Nanobody variants against a Caldivirga phosphoribosyltransferase

The target is a phosphoribosyltransferase from Caldivirga. Its site spans loops, strands and helices, mixing aromatic and aliphatic side chains with charged ones.

Target sequence: MNLMVEFKYLSWDDVMDLTIKVSESIVRDNYRPNIVVGVARGGVVIAKIIEDILGIGNMTSIEVKLYKGINNRGEEAKIAQPLPVSVKGLRVLLVDDVSDTGTTLSTAYNYLKEQGAAEIKTATLMIKPWTRFKPDYYADEATAWIIFPWELGETIRELGNRFDAALGEARNNSIVSRIRNLVHNTPTNTK

Starting nanobody: EVQLLESGGGEVQPGGSLRLSCAASGFIFDDHFFSWYRQAPGKQREWVSTIITDDFITYAESVKGRFTISRDNAKNTLYLQMSSLRAEDTAVYYCATYLRPQGGGSRRSAPPYWGQGTLVTVKP

All structures and binding changes here come from computation, not experiment. Numbering runs sequentially along each chain, without an antibody scheme, and residues are the nanobody's unless marked as the target's. Each candidate is compared with the template, the best design up to that point. CDR1, CDR2 and CDR3 are the nanobody's variable loops.

1. Problem: What does the CDR3 swap R100G do? Solution: Predicted binding is about the same, so the template stays. Arg100 only grazes target Lys68 and Trp145, and glycine still brushes the tryptophan. The arginine apparently has little to lose.

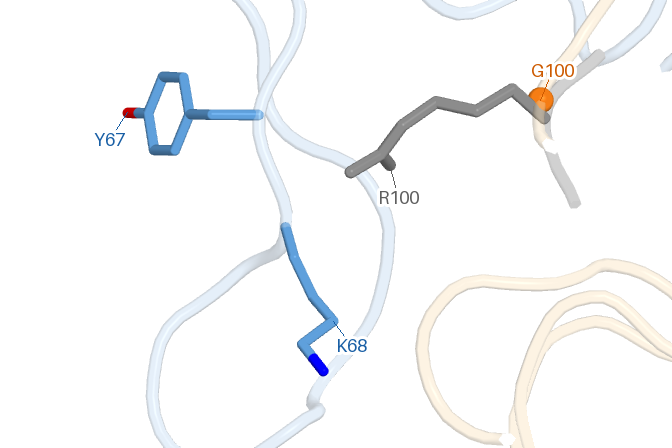
R100G near target Tyr67 and Lys68, with the old side chain gray, the new orange and target residues blue. Here and below, any dashes link polar atoms that lie close in one sampled model; only those that persist from model to model count as bonds in the text.

2. Problem: How do S35I in CDR1 and S106R in CDR3 fare together? Solution: Predicted binding is stronger, and both enter the template. Ile35 rests against target Trp130, which serine hardly reaches. Position 106 trades a backbone hydrogen bond with target Val64, and contact with target Lys65 and Leu66, for a salt bridge to target Glu158. Either hydrophobic packing or charge pairing could explain the gain.

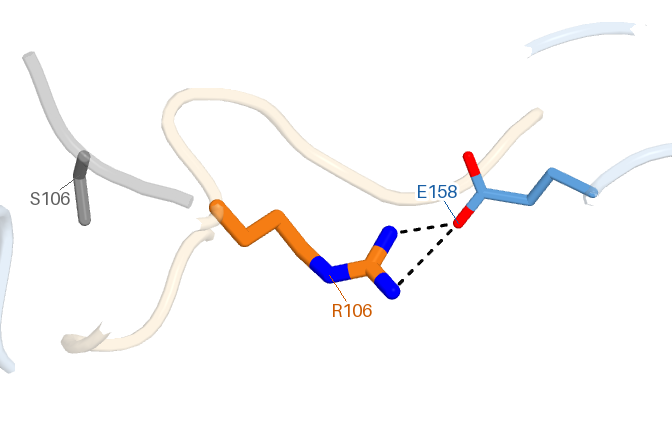
S106R with target Glu158, the old binder laid onto the new pose.

3. Problem: What follows from F56L in CDR2 with P101D in CDR3? Solution: Predicted binding is far weaker, and neither is kept. Phe56 lies against target Thr101 and Arg132; leucine keeps the arginine but exchanges the threonine for target Glu75. Asp101, like proline, meets target Leu66. Losing an aromatic ring or putting charge beside a leucine may be costly.

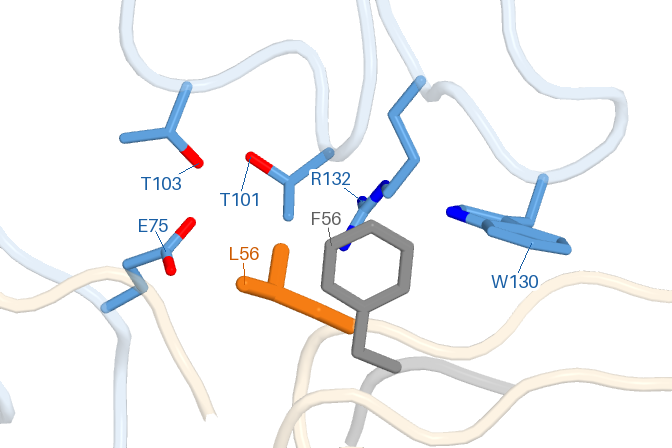
F56L among target Glu75, Thr101, Trp130 and Arg132.

4. Problem: What if CDR3 takes Y98F, R100Y and Y113K? Solution: The candidate is predicted to bind more weakly and is dropped. Phe98 eases off target Trp145, and Lys113 loses tyrosine's packing and hydrogen bond with target Arg162. Tyr100 gains a hydrogen bond to target Glu75, but the whole pose shifts, so no single swap can be blamed.

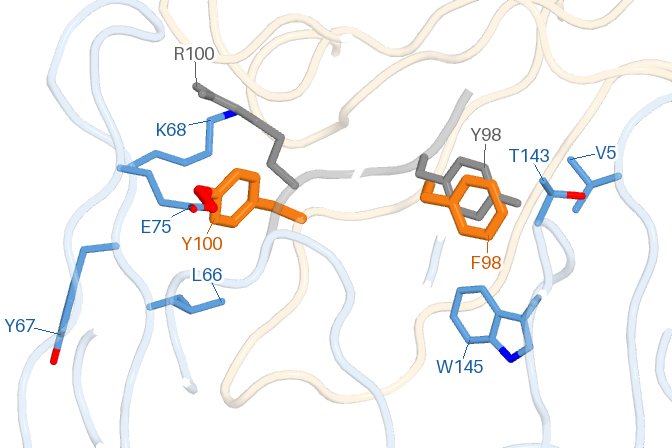
R100Y and Y98F with target Leu66, Lys68, Glu75 and Trp145.

5. Problem: What does I35S do on its own in CDR1? Solution: It weakens predicted binding, so Ile35 stays. Serine largely gives up the contact with target Trp130, and framework Tyr37 loses its hydrogen bond to the backbone of target Thr143. This isolates position 35 and suggests that the tryptophan favors a larger, nonpolar neighbor.

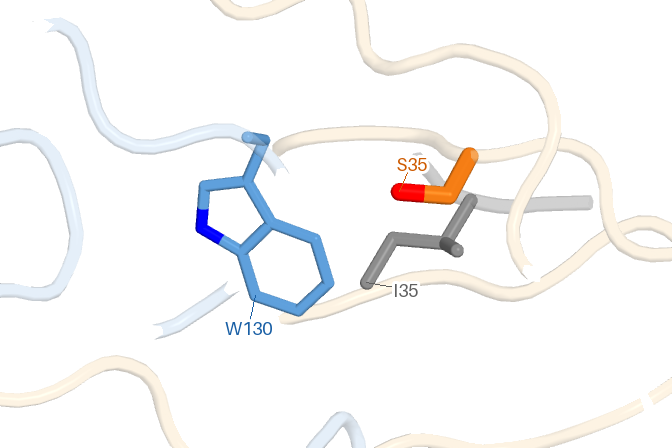
I35S beside target Trp130.

6. Problem: How does CDR3 respond to G103R with P111A? Solution: Predicted binding hardly changes, and the template stands. Arg103 forfeits glycine's backbone hydrogen bond with target Leu66. Ala111 stays against target Phe7 and Trp145, leaves target Leu159, and replaces packing against target Glu158 with a backbone hydrogen bond. A small residue seems tolerable at 111 in this pairing.

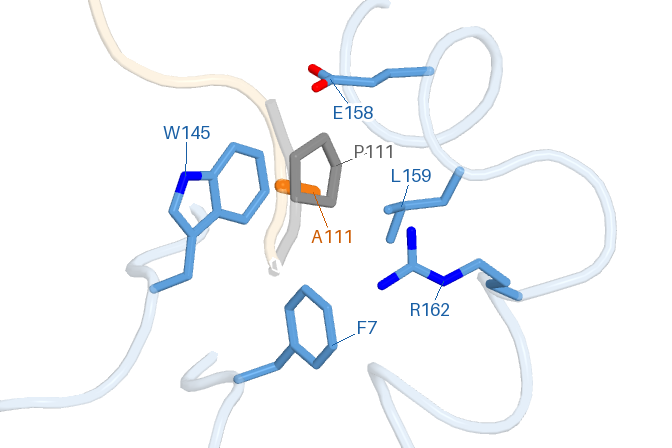
P111A with target Phe7, Trp145, Glu158 and Leu159.

7. Problem: What comes of T50H in CDR2 plus R107S in CDR3? Solution: Predicted binding is similar, and neither carries forward. Histidine leans on target Trp130 as threonine does. Ser107 loses arginine's salt bridge to target Asp97, while Arg106 gains one to target Glu154, perhaps compensating.

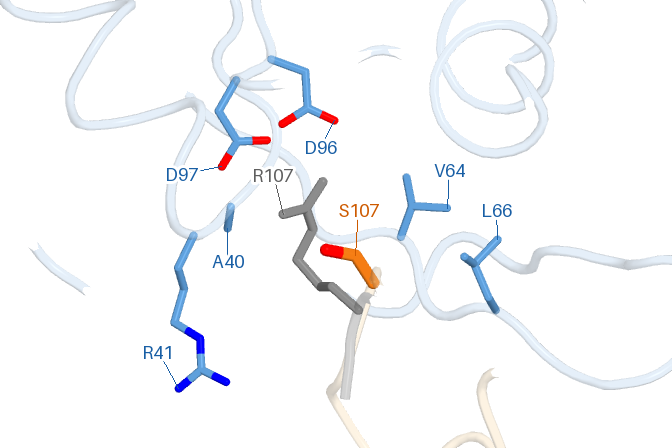
R107S near target Ala40, Leu66, Asp96 and Asp97.

8. Problem: What is the effect of Q102S, G103R and A110G in CDR3? Solution: Predicted binding strengthens, making this the template. Gly110 forms a backbone hydrogen bond to target Trp145, which alanine only skims. Ser102, like glutamine, touches the target lightly. Arg103 loses the backbone bond with target Leu66, but Arg106 picks one up. The loop may settle better as a whole, though the swaps' shares are unresolved.

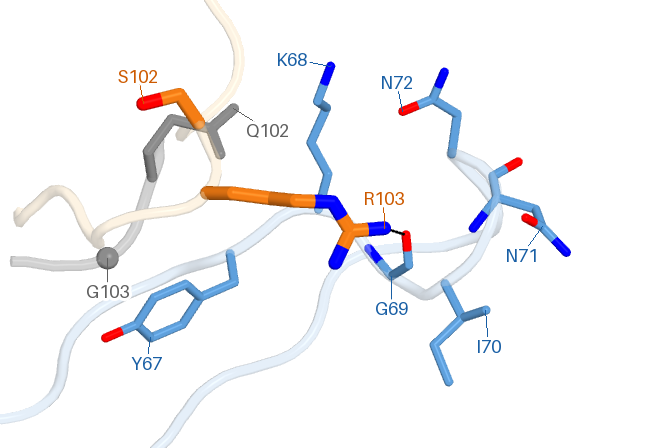
G103R and Q102S near target Tyr67, Lys68 and Asn72, the old binder laid onto the new pose.

9. Problem: Where do the CDR3 swaps G105V and P111W lead? Solution: Predicted binding is weaker, and both are set aside. Val105, like glycine, makes only glancing contact. Trp111 keeps target Trp145 and Glu158 but exchanges target Leu159 for target Glu154 and Thr155. Arg45 and Asp55 lose hydrogen bonds to the target, so the added bulk may disturb the wider fit.

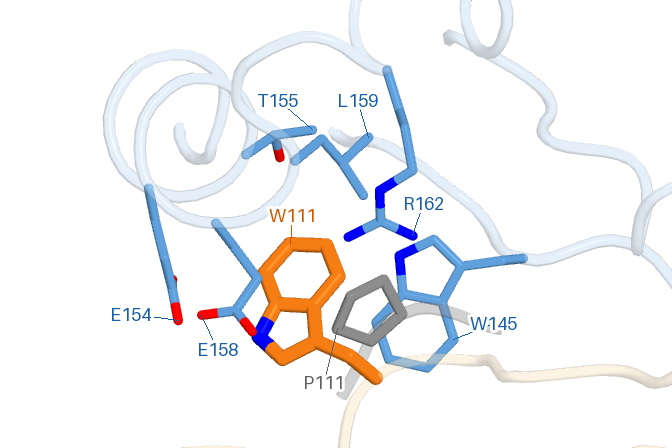
P111W with target Trp145, Glu154, Thr155, Glu158 and Leu159.

10. Problem: How does R100F fare in CDR3? Solution: Predicted binding is stronger, and Phe100 joins the template. Arginine lies against target Lys68 and hydrogen-bonds to the backbone of target Gly74. Phenylalanine instead covers target Gly74 and Glu75, while Ser102 settles against target Leu66 and Tyr67. Since glycine changes little in the starting design, the ring's fit probably matters more than removing charge.

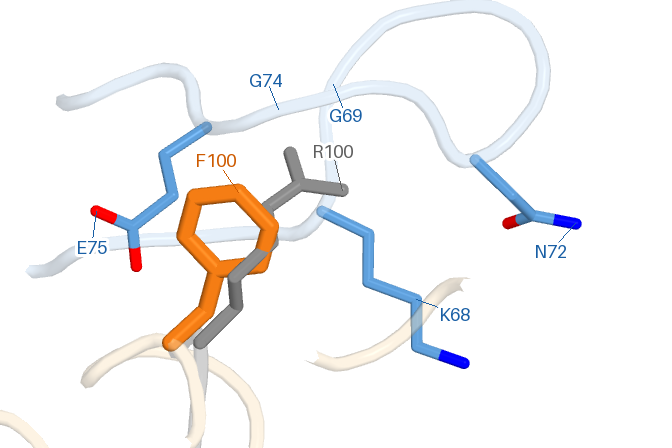
R100F near target Lys68, Gly74 and Glu75.

11. Problem: What happens with P101L and P111A in CDR3? Solution: Predicted binding is much weaker, so both prolines stay. Leu101 moves from target Glu75 toward target Tyr67 and Lys68, and its neighbors Phe100 and Ser102 lose packing. Ala111 again leaves target Leu159. Its earlier tolerance casts suspicion on Leu101, although the template has since changed.

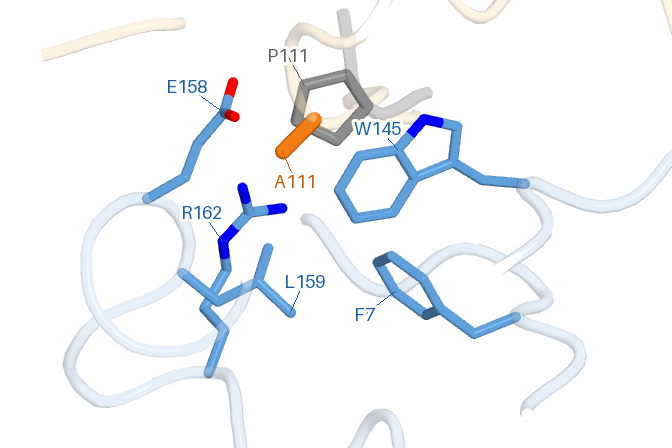
P111A beside target Trp145, Glu158 and Leu159.

12. Problem: What does R106S alone do in CDR3? Solution: Predicted binding stays level, and the template keeps Arg106. Serine replaces salt bridges to target Glu154 and Glu158 with a hydrogen bond to the former, while Asp54 gains a salt bridge to target Arg73. The charge at 106 appears dispensable here.

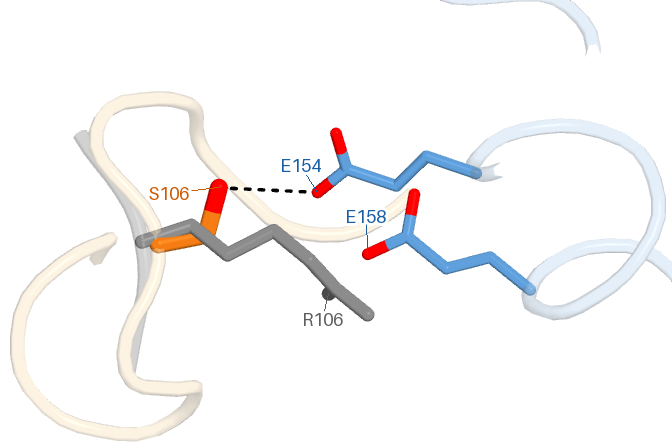
R106S with target Glu154 and Glu158.

13. Problem: And R107L, next along CDR3? Solution: It makes predicted binding far weaker and is discarded. Arg107 hydrogen-bonds to the backbone of target Ala40 and forms a salt bridge with target Asp96. Leucine can do neither and rests on target Leu66, which Ser102 loses. Because serine is tolerated in candidate 7, either the arginine matters more in this template or leucine itself disrupts the loop.

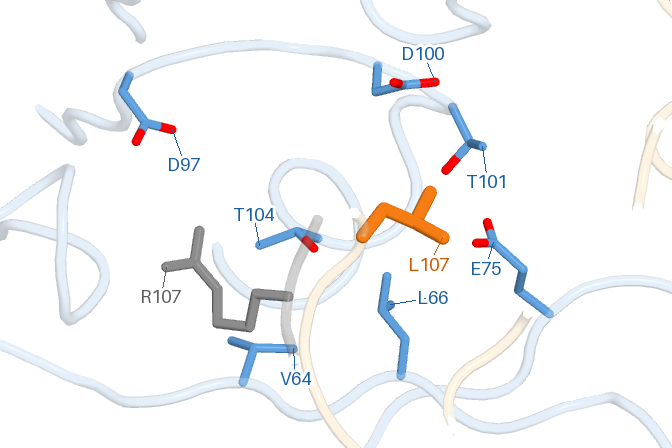
R107L near target Val64, Leu66 and Asp97.

14. Problem: What results from the single CDR3 swap P111Y? Solution: Predicted binding weakens sharply, and proline remains. Both residues contact target Trp145, Glu158 and Leu159, so these partners do not explain the drop. However, Arg107 loses its hydrogen bond to target Ala40, and Arg108 its bonds to target Thr155 and Glu158. Extra bulk may distort the loop.

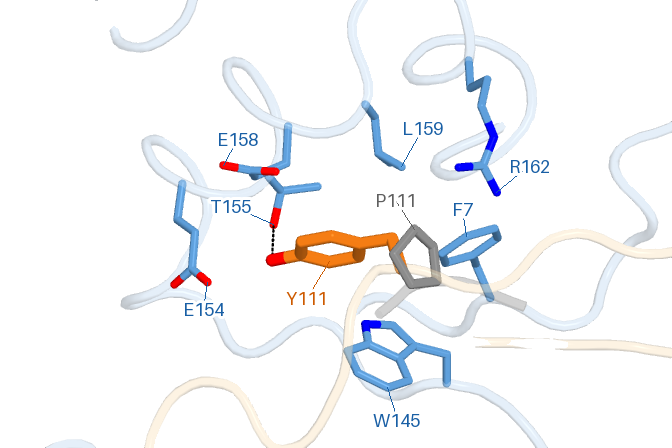
P111Y among target Trp145, Thr155, Glu158 and Leu159.

15. Problem: How do R103S, R106K and P111K work together in CDR3? Solution: Far weaker binding is predicted, and none is adopted. Ser103 loses arginine's hydrogen bonds to the backbone of target Asn72 and Gly74. Lys106 holds no salt bridge despite its charge, and Lys111 retains only a faint touch on target Glu158. The cost may be shared among them.

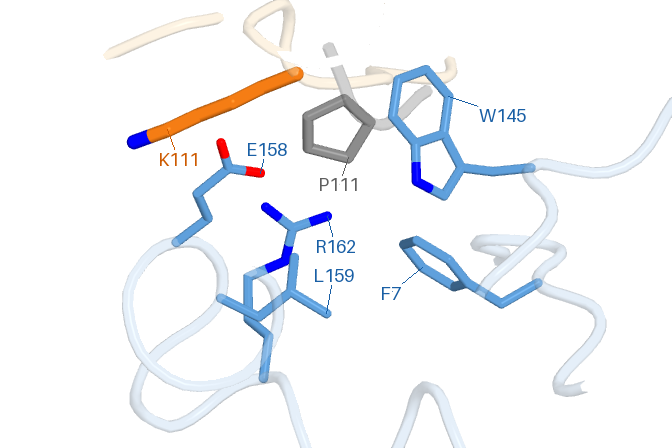
P111K near target Trp145, Glu158 and Leu159.

16. Problem: What does S102K change in CDR3? Solution: Predicted binding is much weaker, so Ser102 stays. Serine nestles against target Leu66 and Tyr67 and hydrogen-bonds to target Glu75. Lysine finds no lasting partner, and Arg103 loses contacts too. A long, positive side chain probably fits poorly in this snug spot near target Lys68.

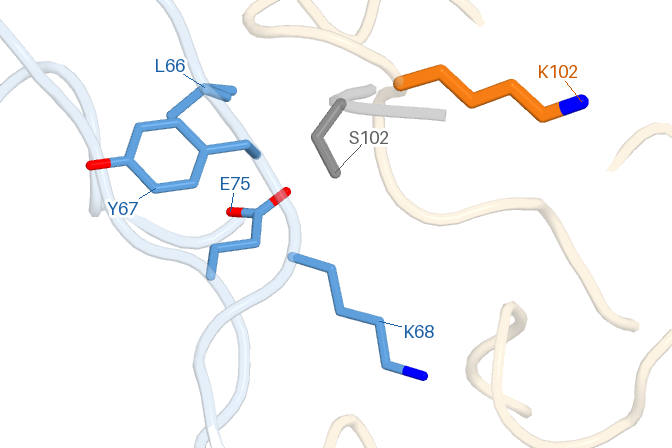
S102K with target Leu66, Tyr67, Lys68 and Glu75.

17. Problem: What about F56E in CDR2 with R103W and S109K in CDR3? Solution: Predicted binding is far weaker, leaving the template unchanged. Glu56 keeps target Arg132 but loses target Thr101. Trp103 lies against target Tyr67 and Lys68 without arginine's hydrogen bonds, and Lys109 lacks serine's backbone bond to target Trp145. Any of these losses could contribute.

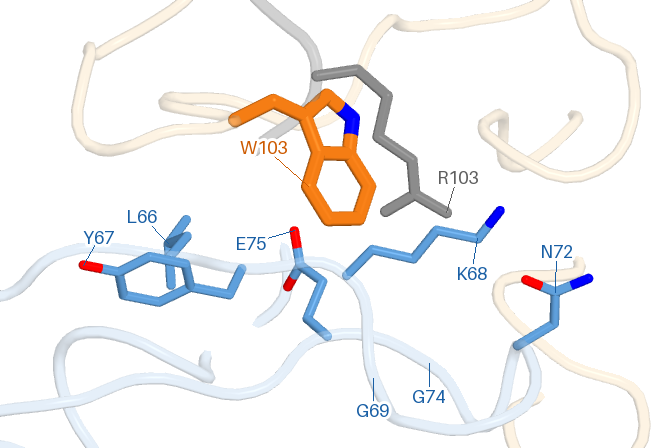
R103W near target Tyr67, Lys68, Asn72 and Gly74.

The best design is candidate 10, carrying S35I, R100F, Q102S, G103R, S106R and A110G. Its predicted binding is far stronger than the start's, and its interface is modelled with confidence.

Final nanobody: EVQLLESGGGEVQPGGSLRLSCAASGFIFDDHFFIWYRQAPGKQREWVSTIITDDFITYAESVKGRFTISRDNAKNTLYLQMSSLRAEDTAVYYCATYLFPSRGGRRRSGPPYWGQGTLVTVKP

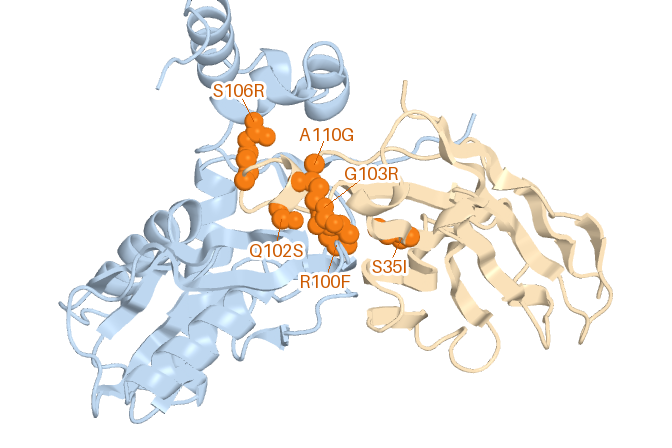
The final complex, target pale blue and binder pale orange, with side chains that differ from the start as orange spheres.

The predictions favor nonpolar cover for target Trp130, with isoleucine at 35 alongside Phe33 and Trp47, and phenylalanine at 100 against target Gly74 and Glu75. Single swaps also support a small, polar Ser102 beside target Glu75, Arg107 reaching target Asp96, and a compact Pro111 against target Trp145 and Leu159. Phe56, Pro101, Arg103, Ser109 and Gly110 look worth keeping, though the evidence comes from combined swaps. Arg108 pairs with the target's glutamates but is untested, while position 106 accepts arginine or serine.

The predictions disfavor serine at 35, lysine at 102, leucine at 107 and bulky residues at 111. Above all, they favor side chains that let neighboring CDR3 residues keep their own hold on the target.